A binder for this barstar (barnase inhibitor) domain-containing protein must cover nonpolar side chains while accommodating the charges among them. The largely helical site mixes tryptophans and leucines with arginine and several acidic residues, whose polar groups need new partners wherever water is displaced. Here a series of nanobody variants is ranked against that surface, each compared with the best so far, called the template. All structures and effects on binding come from computational prediction, not measurement.

Target sequence: MDEVIEVLRREFEAEEGSFLLRLRGDLEWDRTAFSRLERAMRTACECSQGSEKLDRWLAEGFYEIATWVPVWTSHPNFPRPTPAAYYEDCTERISDLAGWFFRGWHNYGEGYQWSDV

Starting nanobody: QVQLVESGGGLVQPGGSLRLSCAASGFPSRMWSPNYMGWFRQAPGQGLEAVAAINVFKGTTYYADSVKGRFTISRDNSKNTLYLQMNSLRAEDTAVYYCAALFVDIEPLSPDYDYWGQGTLVTVSS

Backbone model:
Amino acid sequence: MDEVIEVLRREFEAEEGSFLLRLRGDLEWDRTAFSRLERAMRTACECSQGSEKLDRWLAEGFYEIATWVPVWTSHPNFPRPTPAAYYEDCTERISDLAGWFFRGWHNYGEGYQWSDV
Amino acid sequence: QVQLVESGGGLVQPGGSLRLSCAASGFPSRMWSPNYMGWFRQAPGQGLEAVAAINVFKGTTYYADSVKGRFTISRDNSKNTLYLQMNSLRAEDTAVYYCAALFVDIEPLSPDYDYWGQGTLVTVSS
């Protein structure tokens, strides 16, 4: 959990090596960095199960990722990763994870196995 | 509402210096900000010309050939303020200078910026 929190903190602050810095600074979708971010977000959702309280800074980070990554990368000039199906799966995944984080449940049903994108 | 407000224009003699400022506000979040901020200018009877741009995240700077070595673009992240230091000013630098913000593009000196200030007049005259 402490490792996951540290990954998310660095990511939400767009520190060196983060997905957000590569995305916004270089207009590049770094697949390895995305996978690291997605896994950290997923683990945070798992660790928050059963809690009625959310840390504000985590909630802000999930909201910003889910809201603005699709907006930034949908711009006509953004060089979206290929194939388009991968990109679409990624944007759906971050939307799904944000929904899970805020609600405490997800729409895929009991026993669903979260694979890497 | 995104707002860009320029200041620092005025009358200056050839060879003089001037510093322009642009206060930026109203971005919807700290994570949603422009890729580039830049300065453009328009002299009387002329088209819009790119002057300088800075990558907000990497700090990389870009300059038109006509101003290289004389002008310096910079940004104060803590104040969300863009600057243009103009040295060794020439009569041909006389123009209205605009601050602009570009949210997503790979061409920092393209005129296709998304948001624009109202402009500040710089007059270089004897």

Numbering runs sequentially along each chain, without an antibody scheme.

## Step 1: Position 57

Phe57→Asp, in the binding loop CDR2, is predicted to leave binding about the same. Phenylalanine rests against target Arg24 and Gly25; aspartate loses the glycine contact but forms a salt bridge with Arg24, to which binder Pro34 adds a backbone hydrogen bond. Polar gains may balance lost packing. The template keeps Phe57.

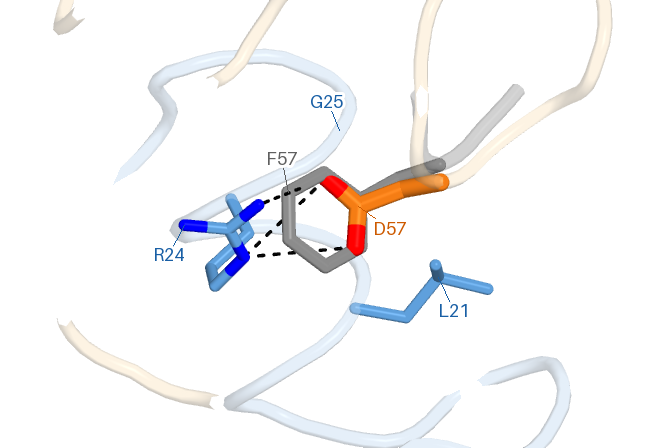
Phe57→Asp, with the old side chain gray, the new one orange and target Leu21, Arg24 and Gly25 blue. Throughout, dashed lines are the polar contacts of just the one model drawn; only those that persist from model to model count as bonds in the text.

## Step 2: Positions 33 and 106

Ser33→Gly in CDR1 with Ile106→Leu in CDR3 makes little difference to predicted binding and is not retained. Position 33 keeps its backbone hydrogen bond to target Arg24, and position 106 still meets target Leu27. Added packing by binder Trp32 may offset losses elsewhere, including binder Arg30's salt bridge to target Glu60.

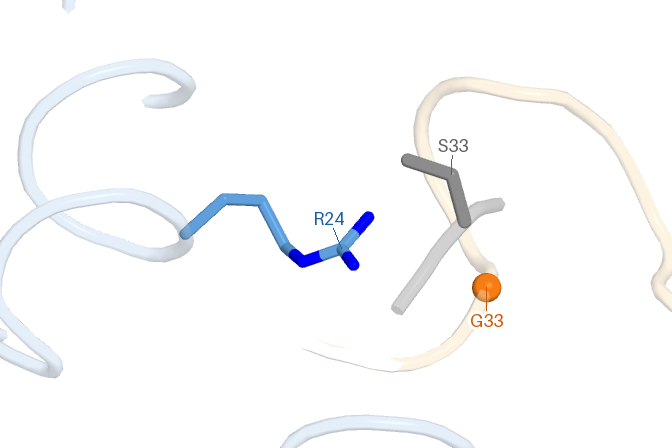
Ser33→Gly beside target Arg24.

## Step 3: Position 57

Phe57→Trp is predicted to boost binding and enters the template. The larger ring keeps target Arg24 and Gly25 and also reaches Ala14 and Leu20. An indole can lie against arginine while covering neighboring nonpolar surface, which plausibly outweighs the loss of binder Arg30's salt bridge to target Glu60.

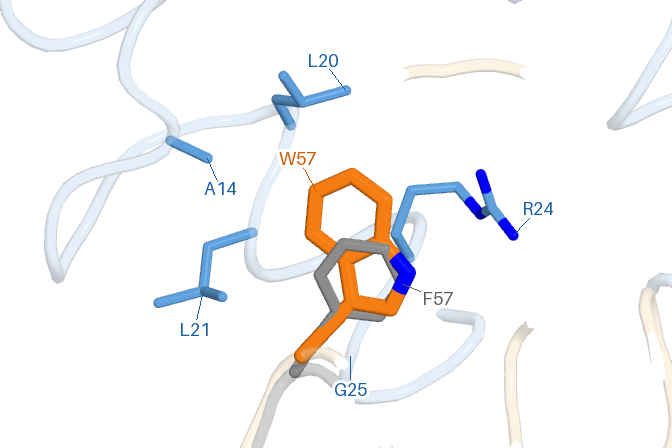
Phe57→Trp among target Ala14, Leu20, Leu21, Arg24 and Gly25.

## Step 4: Position 57

Trp57→Ile is predicted to diminish binding sharply, so tryptophan stays. The variant cannot be placed reliably on the target, and any explanation is tentative: a short, branched chain probably cannot span the patch that the indole covers.

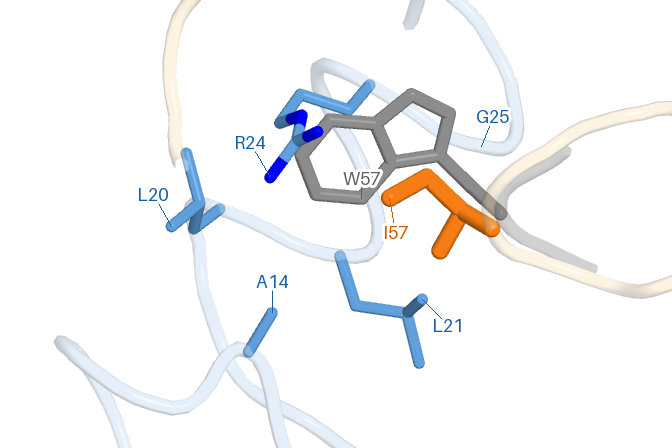
Trp57→Ile with target Ala14, Leu20, Leu21, Arg24 and Gly25.

## Step 5: Position 57

With Trp57→Val, predicted binding diminishes and the template stands. Lost ring packing is a likely cause, but the modelled arrangement is uncertain and does not explain why the smaller valine suffers less than isoleucine.

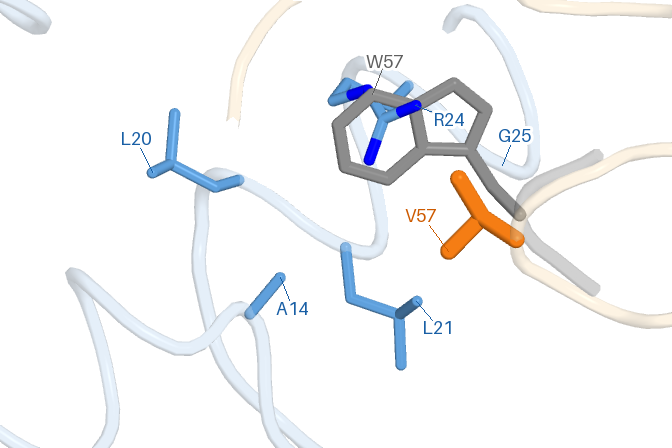
Trp57→Val near target Ala14, Leu20, Leu21, Arg24 and Gly25.

## Step 6: Position 32

The CDR1 mutation Trp32→Phe leaves predicted binding essentially unchanged. The smaller ring gives up target Val71 but still touches Trp68 and Trp72, suggesting that aromatic packing is what matters here. Trp32 remains in the template.

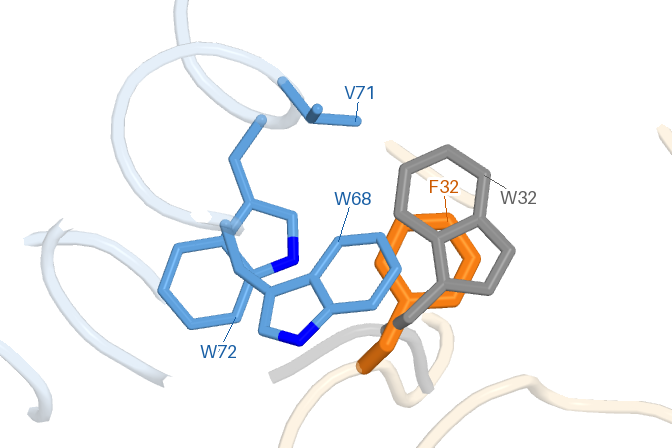
Trp32→Phe beside target Trp68, Val71 and Trp72.

## Step 7: Position 57

Trp57→Leu is expected to diminish binding greatly and is set aside. No dependable geometry emerges. Leucine is nonpolar but lacks the flat face that tryptophan presents to target Arg24, so hydrophobicity alone seems insufficient.

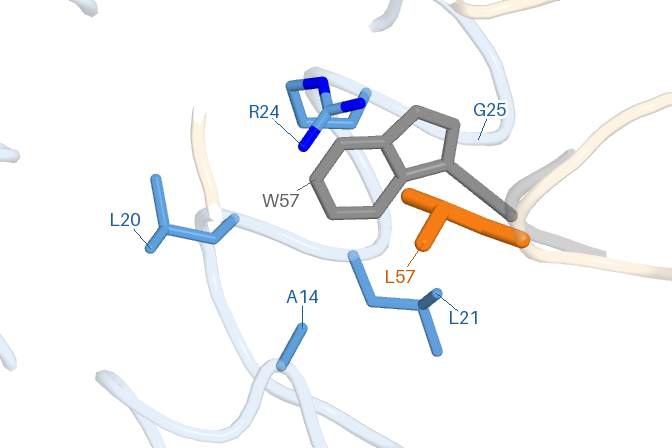
Trp57→Leu with target Ala14, Leu20, Leu21, Arg24 and Gly25.

## Step 8: Position 33

On its own, Ser33→Gly is predicted to diminish binding, and serine is kept. The backbone hydrogen bond to target Arg24 survives and binder Trp32 gains packing, but binder Trp57 and Val104 lose target Leu20 and Phe78, respectively. Glycine may let the loop settle differently. Its tolerance in step 2, alongside Phe57 and Leu106, suggests that the cost depends on context.

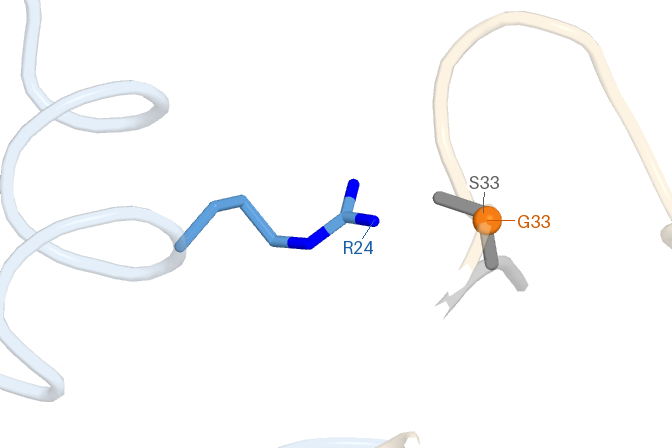
Ser33→Gly next to target Arg24.

## Step 9: Positions 57 and 104

Combining Trp57→Asp with the CDR3 mutation Val104→Tyr holds predicted binding about level. Asp57 trades packing against target Ala14 and Leu20 for a salt bridge to Arg24. Tyr104 keeps valine's contacts with target Trp72, His75, Asn77 and Phe78, replacing a backbone hydrogen bond to Asn77 with a bond to the Trp72 backbone. Tyrosine may compensate for the missing indole, but it is not tested alone. Neither mutation is carried forward.

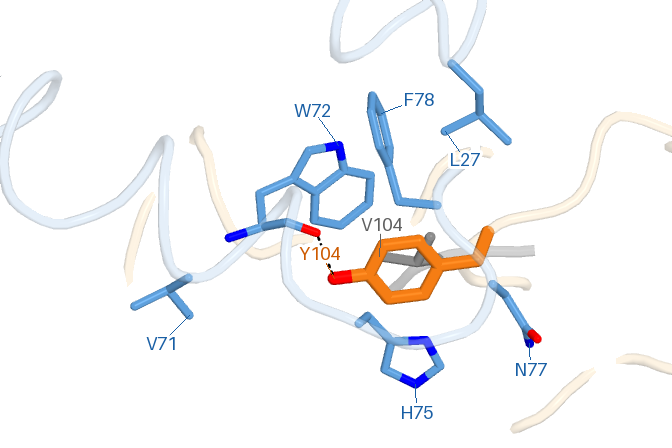
Val104→Tyr among target Leu27, Val71, Trp72, His75, Asn77 and Phe78.

## Step 10: Positions 32 and 104

Together, Trp32→Phe and Val104→Pro are predicted to diminish binding, leaving the template as it is. Phe32 retains only target Trp68. Pro104 loses target Asn77 and Phe78, and its backbone bonds to His75 instead. Since Phe32 alone is tolerated, suspicion falls on proline's constrained backbone, by itself or in combination with the smaller ring.

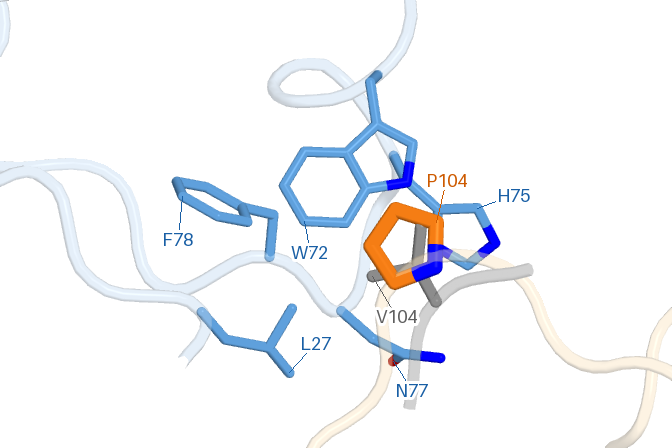
Val104→Pro with target Leu27, Trp72, His75, Asn77 and Phe78.

## Step 11: Position 57

Predicted binding diminishes steeply with Trp57→Glu, which is discarded. The complex is too uncertain to assign contacts. Given how aspartate fares, negative charge alone seems inadequate; glutamate's extra methylene may position the carboxylate poorly for target Arg24.

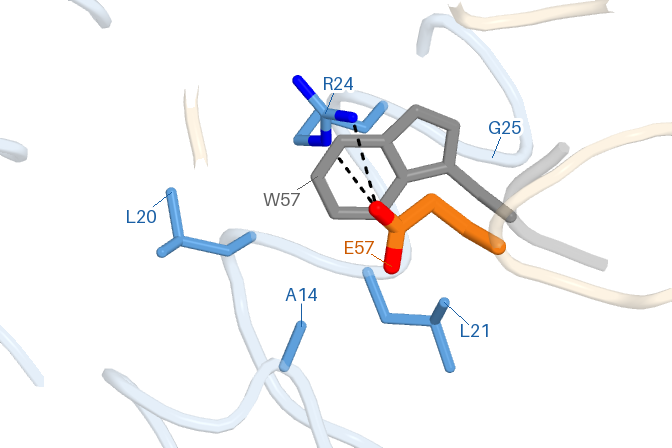
Trp57→Glu near target Ala14, Leu20, Leu21, Arg24 and Gly25.

## Step 12: Positions 29 and 30

The CDR1 pair Ser29→His and Arg30→His has no clear effect on predicted binding and is not adopted. His29 preserves the hydrogen bond to target Glu64 and still touches Trp68, though it no longer bonds to it. Position 30 only grazes the target before and after, so probably little is at stake there.

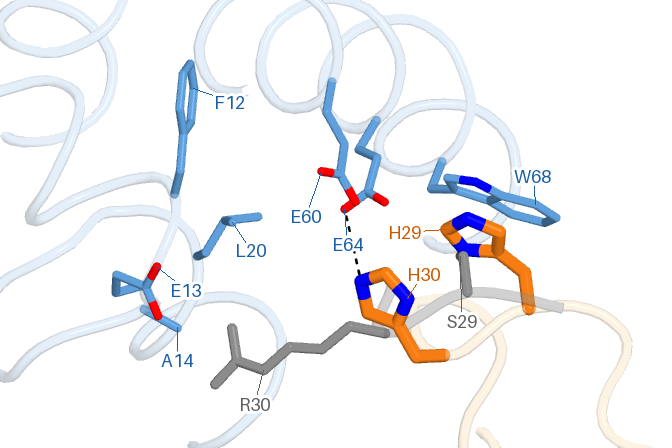
Ser29→His and Arg30→His with target residues including Phe12, Leu20, Glu64 and Trp68.

## Step 13: Positions 28 and 58

Pro28→Ser in CDR1 and Lys58→Arg in CDR2 are jointly predicted to boost binding, and both join the template. Ser28 gives up proline's contact with target Trp68. Arg58 keeps lysine's salt bridge to target Asp26 and adds another to Glu16, despite approaching the positively charged Arg22. Its broad guanidinium group suits paired acids and is a plausible source of the gain, although the mutations are not separated and neighboring contacts also shift.

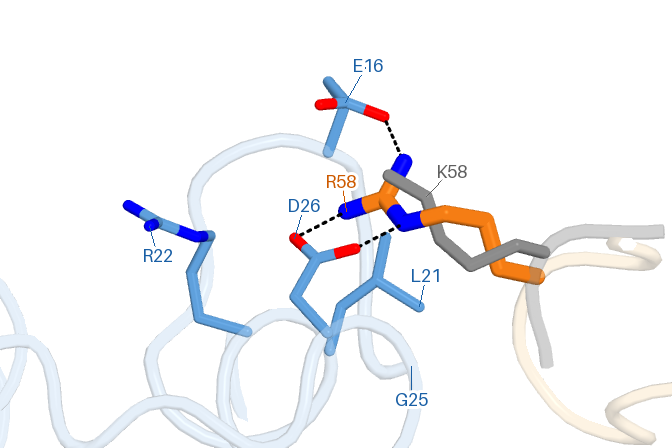
Lys58→Arg among target Glu16, Leu21, Arg22, Gly25 and Asp26.

## Step 14: Position 35

Asn35→Leu in CDR1 boosts predicted binding and is carried forward. In this template, asparagine touches target Arg24 but no longer hydrogen-bonds to its backbone. Leucine keeps that contact and reaches target Leu27, apparently replacing an underused amide with useful nonpolar surface. Binder Asp105 also gains a hydrogen bond to target Asn77.

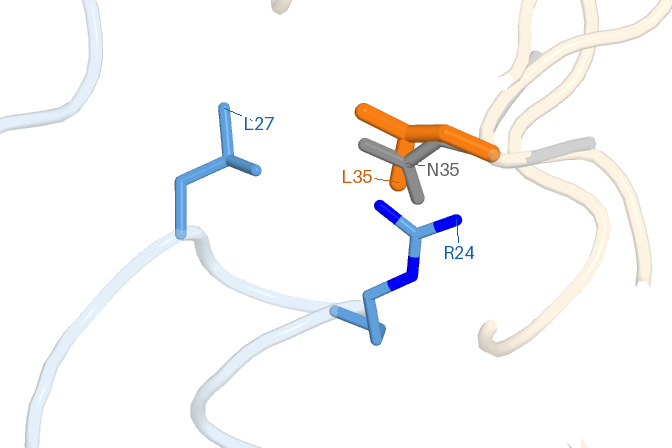
Asn35→Leu beside target Arg24 and Leu27.

## Step 15: Positions 58 and 103

Arg58→Glu with the CDR3 mutation Phe103→Tyr is predicted to diminish binding, so neither is kept. Glu58 loses the salt bridges to target Glu16 and Asp26 and touches only Gly25, whereas position 103 retains its backbone hydrogen bond to target Arg24. Charge reversal beside two acids is the likelier cause, though it is not isolated.

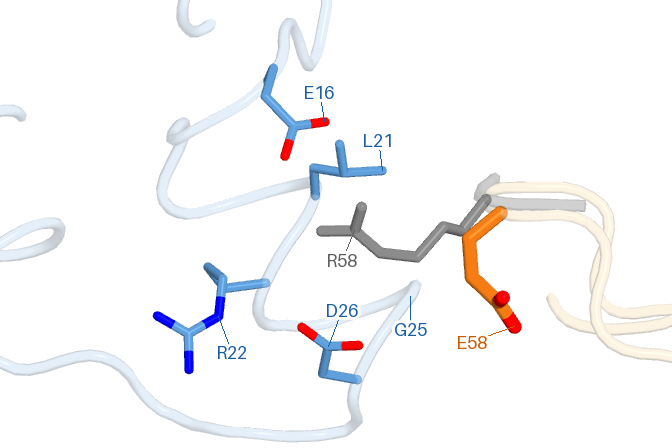
Arg58→Glu with target Glu16, Leu21, Arg22, Gly25 and Asp26.

## Step 16: Position 29

Ser29→His leaves predicted binding much as it is, and the template keeps serine. The hydrogen bond to target Glu64 disappears and histidine finds no lasting partner, suggesting that this bond contributes little.

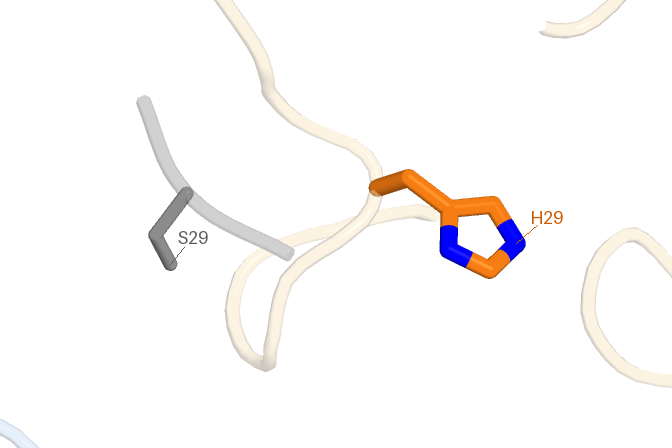
Ser29→His, with the old binder superimposed on the new pose.

## The resulting design

The best design is the template from step 14, carrying Pro28→Ser, Asn35→Leu, Phe57→Trp and Lys58→Arg. Together these are predicted to boost binding greatly over the start, and the interface is modelled with confidence.

Final nanobody: QVQLVESGGGLVQPGGSLRLSCAASGFSSRMWSPLYMGWFRQAPGQGLEAVAAINVWRGTTYYADSVKGRFTISRDNSKNTLYLQMNSLRAEDTAVYYCAALFVDIEPLSPDYDYWGQGTLVTVSS

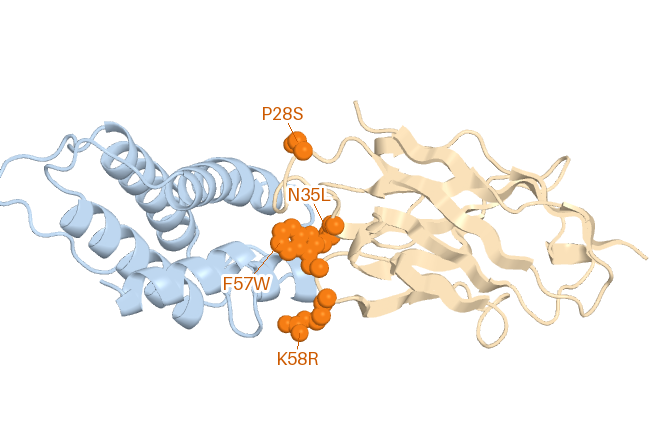
The final complex, with the target pale blue, the binder pale orange and side chains that differ from the start as orange spheres.

The predictions favor a binder that surrounds target Arg24, with hydrogen bonds involving backbone groups at binder positions 33, 55 and 103 and packing from positions 35 and 57. Leucine suits position 35, where it also reaches target Leu27. Tryptophan is preferred at 57, touching target Ala14, Arg24 and Trp72 in the final model. At 58, arginine appears well matched to target Glu16 and Asp26.

Around this center, binder Met31 lies against a largely nonpolar patch, either tryptophan or phenylalanine at 32 meets target Trp68, and binder residues 104 to 106 cover target His75, Asn77 and Phe78. Binder positions 29 and 30 tolerate histidine. The predictions disfavor branched aliphatic residues or glutamate at 57 and glycine at 33 alongside Trp57, as well as, on the evidence of paired mutations, proline at 104 and a negative charge at 58.